Interviewer: The target is an NTF2 fold immunity protein domain-containing protein from Bacteroidota.

Its sequence is: MIKKLNIDVSQTSEKFQHLANEIVDFLINNLLLIDALEQEIYDRYQILEEKRASPNQTHPDEEDLWDEYAQRCKEIIAPISTKPYTDSRSFGKPTAYEYLSDPKTKISLIMKSENRAVVETYFEHAIAKKEQFVLKKDNTGWKIDTKKYGYPDEDKWWKDEI

The starting nanobody binder is: AVQLQASGGGFVQPGGSLRLSCAASGFPFDRYAFGWFRQAPGKEREFVSAIEGLPGRTYYADSVKGRFTISRDNSKNTVYLQMNSLRAEDTATYYCAAVRFFGGIGPEDFFYWGQGTQVTVSS

Predicted complex (target, then binder):
């Protein structure tokens, strides 16, 4: 699933450059677990949607599906986040992180202390986008602190959720 | 549960105006991109307009630029399409759609879809 990564470490202090694959692999592997969950839930939702009595009436089993989604999101995200998990993640498009498999995607590590790393990604499909993940290390290992997104033609970042 | 409810369609003379609304519920509205698509009988669904969350970038099909304006009111969880200088070729069922991770303007780039609202432009 994850190919050999070309990580730009030019903004990472030399003593931390050897950590690049470990940190980026941690991030990508956990993001892909989220996509896998989203794909499974999407497939099951499609089946329930086809069984609706009418297009505007939900199937009786849909509420249980969304409850399961919320619980499984918590199981993936809470252990890897520095912040208490809030129940705010809404179901999205199941390919949110598919771009990380594209060889044209650029990944940079910016790390200047042993307990904080920033991973920035740049990708383009129809629209060029950039994403930023701040990771922090505590007694139990690396965790994701924040996620932001932006546009490469702007020097701004907007809040996002994993 | 996510719901998108499109409204505001109707019959109008050429050169007239209509305002479509898409009321959304069941998700954090301000983080989602929204699009308007239309489908005339016997044709494929085509892109009309889109608006992103922050910073609110807007996109338009060439056929509607200068005549249609997309906007959003985050306090009302509603997206609007103001359609001015309407033409017979604007006749179609108009659909609103939403996606969290906006990356394109095709129908395949949107996940949630509302029921259509009919717009008929005829003399």
């Amino acid at each position: 699933m994850i190919k050999k990564l070309n990580i730009d470490v030019s903004q990472t202090s030399e003593k931390f450059q050897h950590l690049a694959n470990e940190i980026v692999d941690f991030l990508i592997n956990n993001l892909l677990l989220i996509d896998a969950l989203e794909q499974e839930i999407y497939d099951r939702y499609q089946i329930l949607e086809e069984k609706r009595a009418s297009p505007n009436q939900t199937h009786p089993d849909e509420e249980d599906l969304w409850d399961e989604y919320a619980q499984r999101c918590k199981e993936i995200i809470a252990p890897i986040s520095t912040k208490p998990y809030t129940d705010s993640r809404s179901f999205g498009k199941p390919t949110a992180y598919e771009y990380l498999s594209d060889p044209k995607t650029k990944i940079s590590l910016i790390m200047k202390s042993e307990n904080r790393a920033v991973v920035e990604t740049y990708f383009e499909h129809a629209i060029a986008k950039k994403e930023q993940f701040v990771l922090k290390k505590d007694n139990t290992g690396w965790k994701i602190d924040t996620k932001k997104y932006g546009y490469p033609d702007e020097d701004k970042w907007w809040k996002d959720e994993i | 549960a996510v719901q998108l409810q499109a409204s505001g369609g109707g019959f109008v003379q050429p050169g007239g105006s209509l305002r479509l609304s898409c009321a959304a519920s069941g998700f954090p509205f301000d983080r989602y991109a929204f699009g308007w698509f239309r489908q005339a009988p016997g044709k494929e669904r085509e892109f009309v307009s889109a608006i992103e969350g922050l910073p609110g970038r807007t996109y338009y099909a060439d056929s509607v630029k200068g005549r249609f304006t997309i906007s959003r009111d985050n306090s009302k969880n509603t997206v609007y399409l103001q359609m001015n200088s309407l033409r017979a070729e604007d006749t179609a069922t108009y659909y609103c759609a939403a996606v969290r991770f906006f990356g394109g303007i095709g129908p395949e780039d949107f996940f949630y879809w509302g029921q259509g609202t009919q717009v008929t432009v005829s003399s």

Designer: Every structure and every verdict on binding here is computed rather than measured.

Interviewer: The first trial makes L54I/F101P in the binder. What happens?

Designer: By the model, it is less likely to bind than the start. In CDR2, L54 lies against target W158 and hydrogen-bonds through its backbone to target Y149, while F101 in CDR3 touches target A96. The variant has no reliable pose, so strain from proline's restricted backbone is only a possible cause.

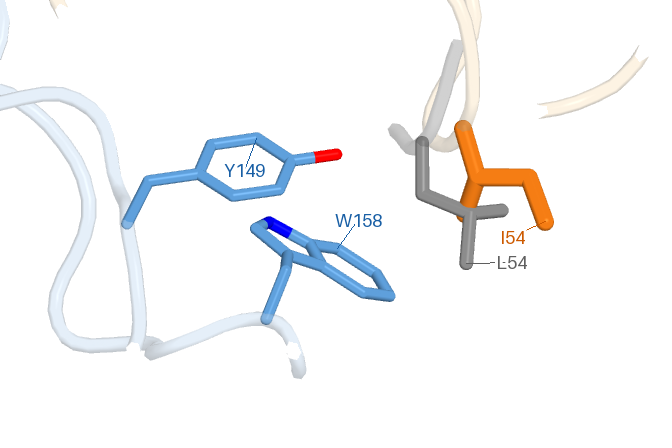
L54I is shown near target Y149 and W158, with the old side chain gray, the new one orange and target residues blue. Here and below, any dashes link polar atoms that lie close in one sampled model; some don't hold up in repeat predictions, and the text doesn't count them.

Interviewer: What about F102S/E108D, both in CDR3?

Designer: The predicted chance of binding is about the same, so the start remains the running best. S102 gives up the ring's contact with target I127 but keeps the backbone hydrogen bond to target K129. D108 gains a backbone hydrogen bond to target K93, while binder E52 and R100 lose hydrogen bonds. The ring at 102 seems dispensable in this combination.

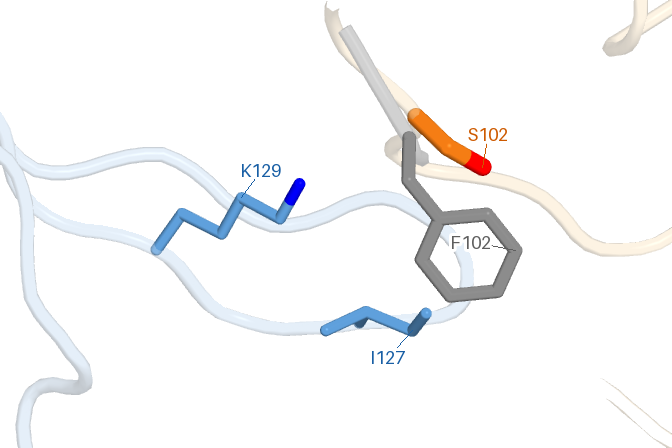
F102S is shown with target I127 and K129.

Interviewer: How does Y32T/P55L/F111M compare?

Designer: The model finds it less likely to bind. In the start, Y32 of CDR1 hydrogen-bonds to the backbone of target F91, P55 rests on target Y151 and W158, and F111 of CDR3 nestles among target Y42, Y45 and F91. Flexible methionine may suit that aromatic cluster poorly, but the new contacts are uncertain.

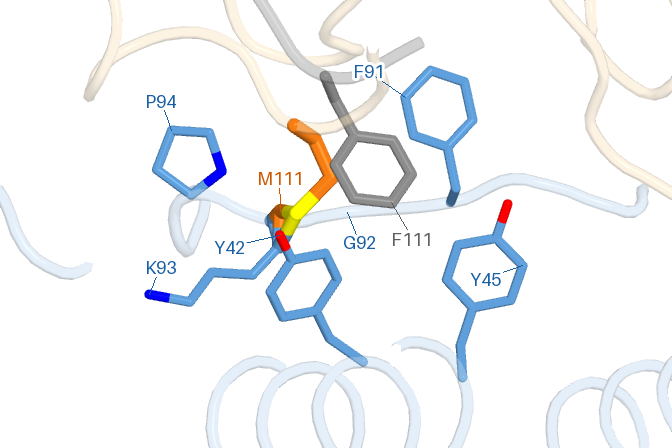
F111M appears among target Y42, Y45 and F91.

Interviewer: And R57N/R100Y?

Designer: Binding is predicted to be far less likely. R57 in CDR2 forms salt bridges with target D153 and E154, and R100 in CDR3 pairs with target E161. No trustworthy pose emerges, but neutral replacements cannot make those bridges, which plausibly explains the drop.

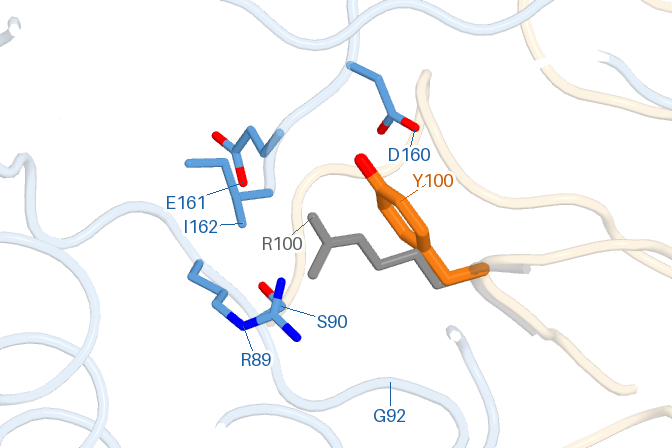
R100Y is laid onto the earlier design's pose, near target R89, S90 and E161.

Interviewer: What does P55S/F111H do?

Designer: It makes binding less likely in the model. Both positions originally lean on the target's aromatic rings, and both receive more polar side chains. Without a dependable pose, I cannot say which contacts survive or whether both substitutions carry a cost.

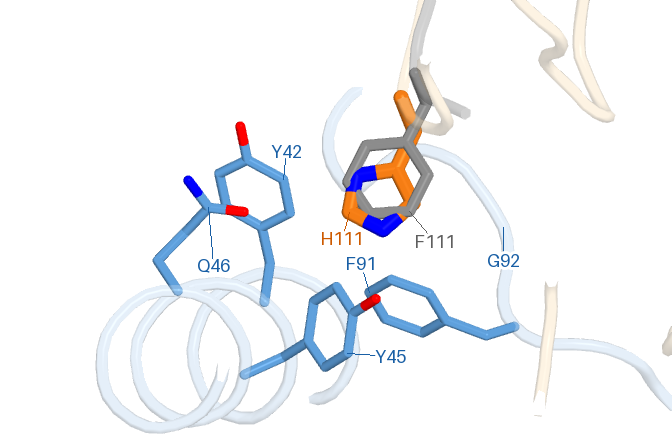
F111H is shown beside target Y42, Y45 and F91.

Interviewer: How does Y32F/R57E/D109G fare?

Designer: It is far less likely to bind, by the model, and its placement is unclear. F32 lacks the hydroxyl for bonding to target F91, and G109 lacks the charge that pairs D109 with target K93. E57 would put an acid beside target D153 and E154, so repulsion may add to those losses.

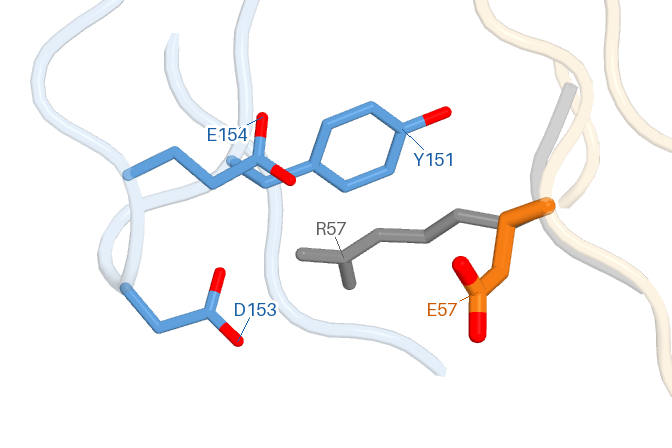
R57E is laid onto the earlier design's pose, beside target Y151, D153 and E154.

Interviewer: What comes of G26Q/P55Y/R100L?

Designer: The predicted likelihood of binding falls, and the start is still the running best. G26 in CDR1 has no consistent target contact to lose. Tyrosine adds bulk where P55 meets the target's rings, and leucine cannot reproduce R100's salt bridge to target E161. The pose is too uncertain to separate these effects.

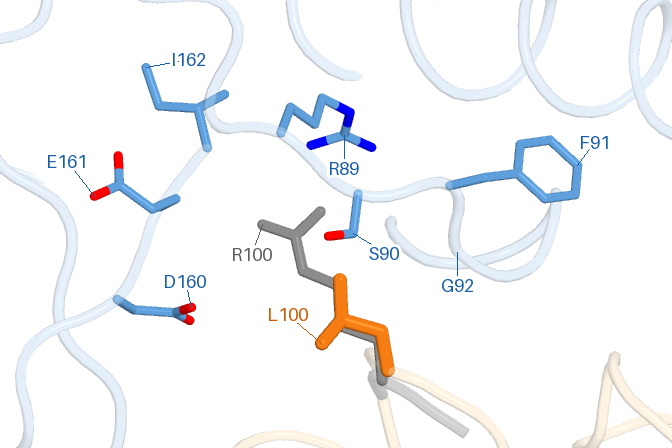
R100L appears with target R89, S90 and E161.

Interviewer: And G26S/I105F?

Designer: This variant is more likely to bind, by the model, and becomes the running best. Position 26 still makes no lasting contact. Neither does I105 in CDR3, but F105 lies against target A126 and I127. The larger ring plausibly covers nonpolar surface that isoleucine misses, though neither substitution is tested alone.

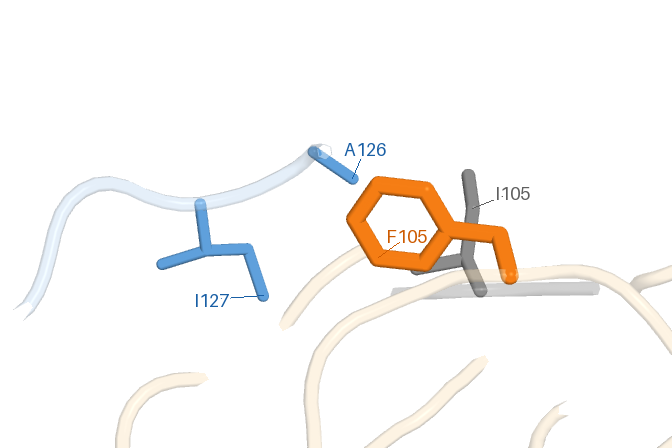
I105F is shown with target A126 and I127.

Interviewer: On that background, what does G53Y/R57I/E108A give?

Designer: A design the model considers less likely to bind. Y53 adds packing against target Y149 and a hydrogen bond to target D160. However, I57 keeps only the contact with target Y151, losing arginine's salt bridges, and A108 loses a backbone hydrogen bond to target K93. The added contacts apparently do not repay those losses.

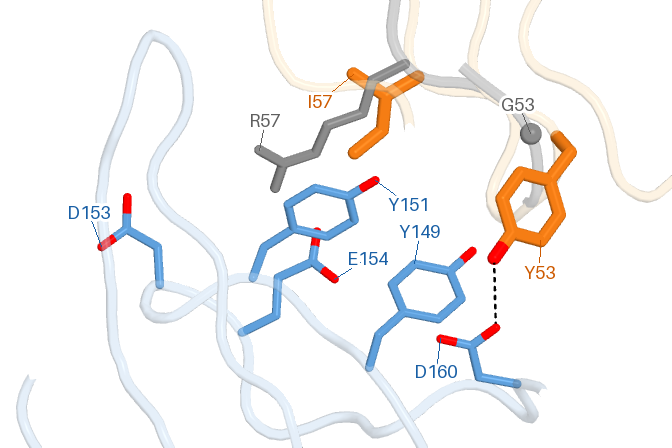
R57I and G53Y appear with target Y149, Y151, D153, E154 and D160.

Interviewer: What about P55M/F102Y?

Designer: Binding is less likely than for the running best, according to the model. M55 only grazes target Y149, whereas proline sits against target Y151 and W158. Y102 loses phenylalanine's hold on target I127 and K129. The binder also shifts, and its R31 and Y32 lose contacts, so the disturbance reaches CDR1.

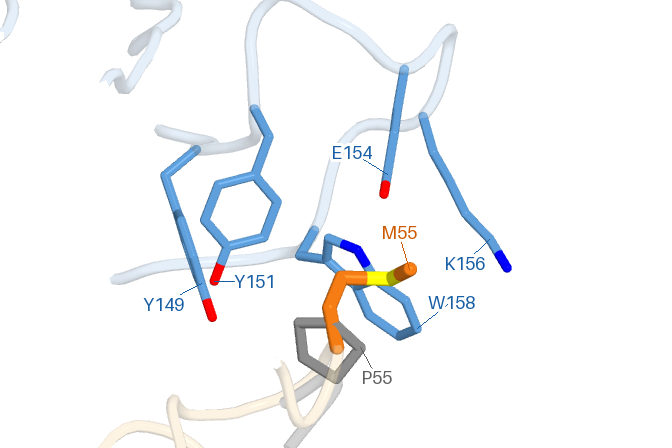
P55M is shown near target Y149, Y151 and W158.

Interviewer: How does R100F/F102R turn out?

Designer: The model rates it far less likely to bind and cannot place it reliably. The exchange preserves net charge, yet removes the arginine that pairs with target E161 and puts one where F102 meets nonpolar target I127. This suggests that the location of a charge matters, beyond the total.

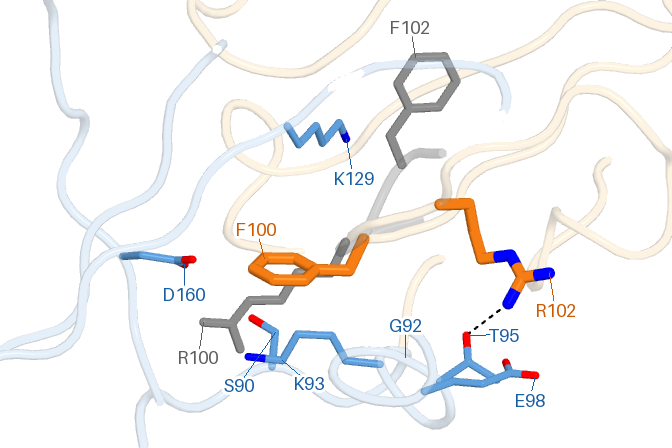
R100F and F102R appear with target S90, K93, K129 and D160.

Interviewer: And Y32W/L54T?

Designer: The predicted likelihood of binding rises, and both substitutions are carried forward. W32 drops tyrosine's hydrogen bond to target F91 but spreads across target S90 and G92. Its broad ring may suit this loop, where glycine leaves the backbone accessible. T54 keeps the backbone bond to target Y149 and picks up contact with target W158, so either substitution could contribute.

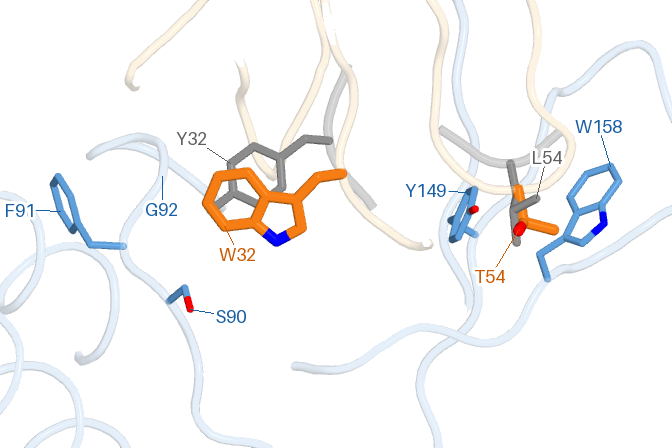
Y32W and L54T are shown with target S90, F91, G92, Y149 and W158.

Interviewer: What happens with S26G/T54L/P55S?

Designer: By the model it is more likely to bind, making it the running best. Positions 26 and 54 return to their starting residues. G26 has no stable contact, while L54 now touches target Y149, W158 and D160. S55 retains proline's packing partners and adds hydrogen bonds to target Y151 and, through its own backbone, target Y149.

Serine offers a hydroxyl and a backbone NH that proline lacks, which may suit these tyrosines. The credit cannot be separated, but the result makes F111H the likelier burden in the earlier P55S/F111H pair.

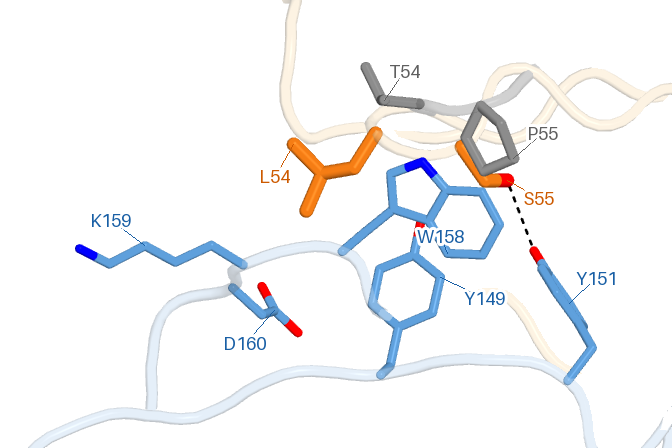
P55S and T54L appear with target Y149, Y151, W158 and D160.

Interviewer: How does G103S/F111E compare with that?

Designer: It is far less likely to bind in the prediction. S103 gains backbone-to-backbone hydrogen bonds with target A126 and I127, but E111 loses phenylalanine's contacts with target Y42, Y45, W66 and F91, lying by target G92 and K93. The pose moves, and binder E52 and L54 lose contacts with target Y149. A carboxylate is probably a poor match for that aromatic pocket.

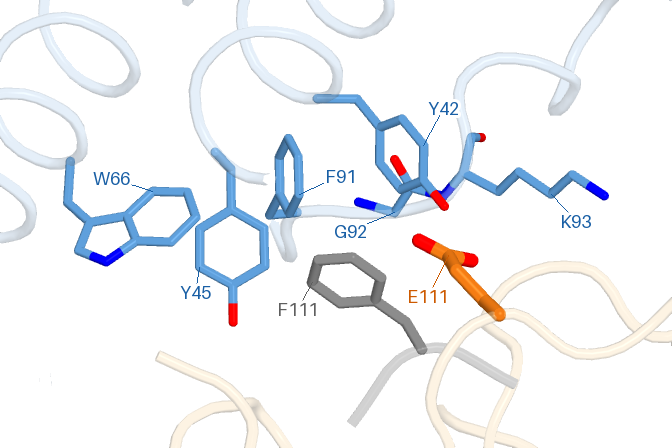
F111E is shown with target Y42, Y45, W66, F91, G92 and K93.

Interviewer: What does R57Y/F102D do?

Designer: The modelled chance of binding drops sharply. Tyrosine cannot replace R57's salt bridges to target D153 and E154, and aspartate brings a charge to where F102 touches target I127. Either could hurt, but there is no credible pose to check this against.

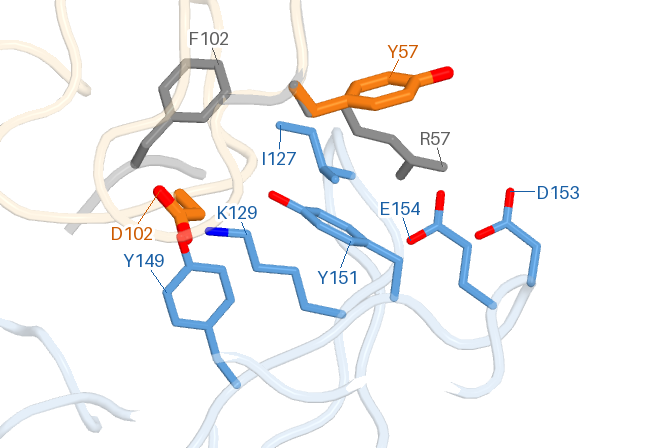
R57Y and F102D are laid onto the earlier design's pose, near target I127, K129, Y151, D153 and E154.

Interviewer: And V99A/G104A, in CDR3?

Designer: That pair is less likely to bind, by the model. A99 loses valine's contact with target K93, while A104 gains one with target H125. Nearby, binder G103 gains a backbone hydrogen bond to target I127, but binder R100 loses its bridge to target E161. The contacts alone do not settle why this trade is unfavorable.

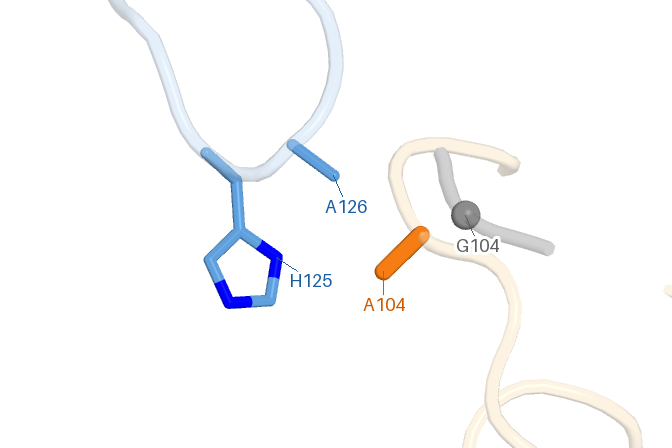
G104A is shown beside target H125 and A126.

Interviewer: What about E52I/R57Y, in CDR2?

Designer: The model makes binding far less likely. E52 forms a salt bridge with target K129 and a hydrogen bond with target Y149, whereas I52 hardly reaches the surface. Y57 lies against target Y151 and E154 without arginine's bridges, and binder S55 loses its hydrogen bond to target Y151. Packing seems unable to replace matched charges here.

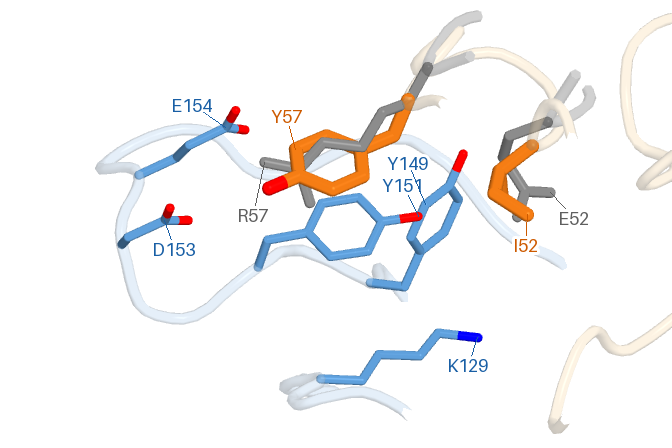
R57Y and E52I appear with target K129, Y149, Y151, D153 and E154.

Interviewer: How does L54Q/F101H fare?

Designer: It is about as likely to bind, by the model, and the running best stands. Q54 keeps the backbone bond to target Y149 while trading target W158 and D160 for K159. H101 touches target A96 just as phenylalanine does. Binder R100 switches its salt bridge from target E161 to E38 and gains a hydrogen bond to the backbone of target S90. Both substituted positions seem to tolerate some polarity.

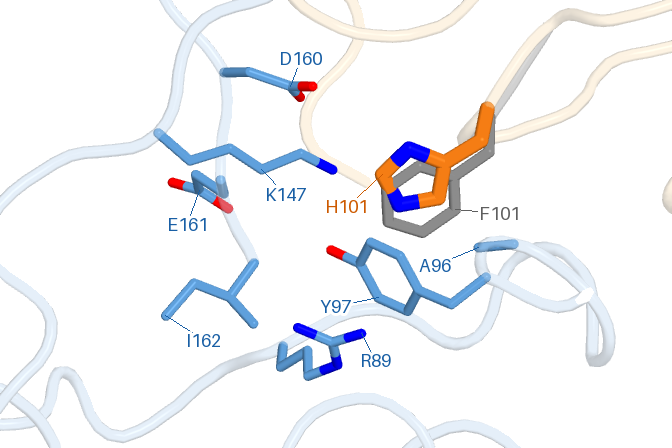
F101H is shown with target R89, A96, Y97 and E161.

Interviewer: Which design is best overall?

Designer: The one produced by S26G/T54L/P55S, which differs from the start by Y32W/P55S/I105F. By the model it is far more likely to bind than the start, and its predicted interface is moderately confident.

Its sequence is: AVQLQASGGGFVQPGGSLRLSCAASGFPFDRWAFGWFRQAPGKEREFVSAIEGLSGRTYYADSVKGRFTISRDNSKNTVYLQMNSLRAEDTATYYCAAVRFFGGFGPEDFFYWGQGTQVTVSS

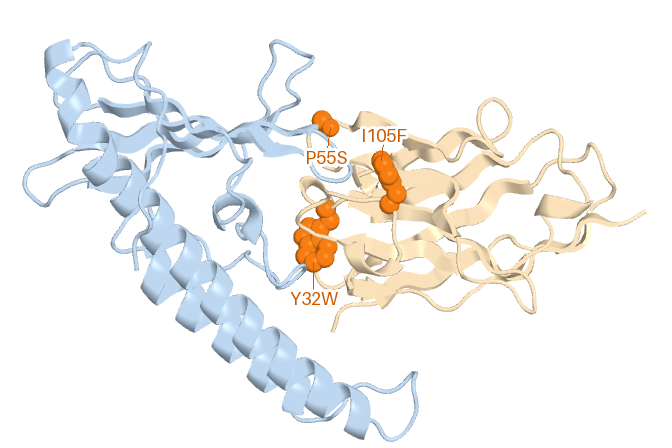
The final complex is shown with the target pale blue, the binder pale orange and the Y32W/P55S/I105F side chains as orange spheres.

Interviewer: What does this target want from a binder?

Designer: The predictions favor aromatic packing combined with well-placed charges. On the binder, that means F111 in the pocket of target Y42, Y45, W66 and F91, a broad W32 over target S90 to G92, and F105 against target A126 and I127. The favored charges are R57 facing target D153 and E154, E52 facing target K129, and R100 within reach of an acid such as target E161. A small hydrogen-bonding residue at 55 appears to suit target Y149 and Y151, while binder positions 54 and 101 allow some variety.

The predictions disfavor variants that remove those charges, reverse the one at 57, replace F111 with a polar or flexible side chain, or put a charge at 102. Since every trial combines substitutions, each preference for a single position remains an inference.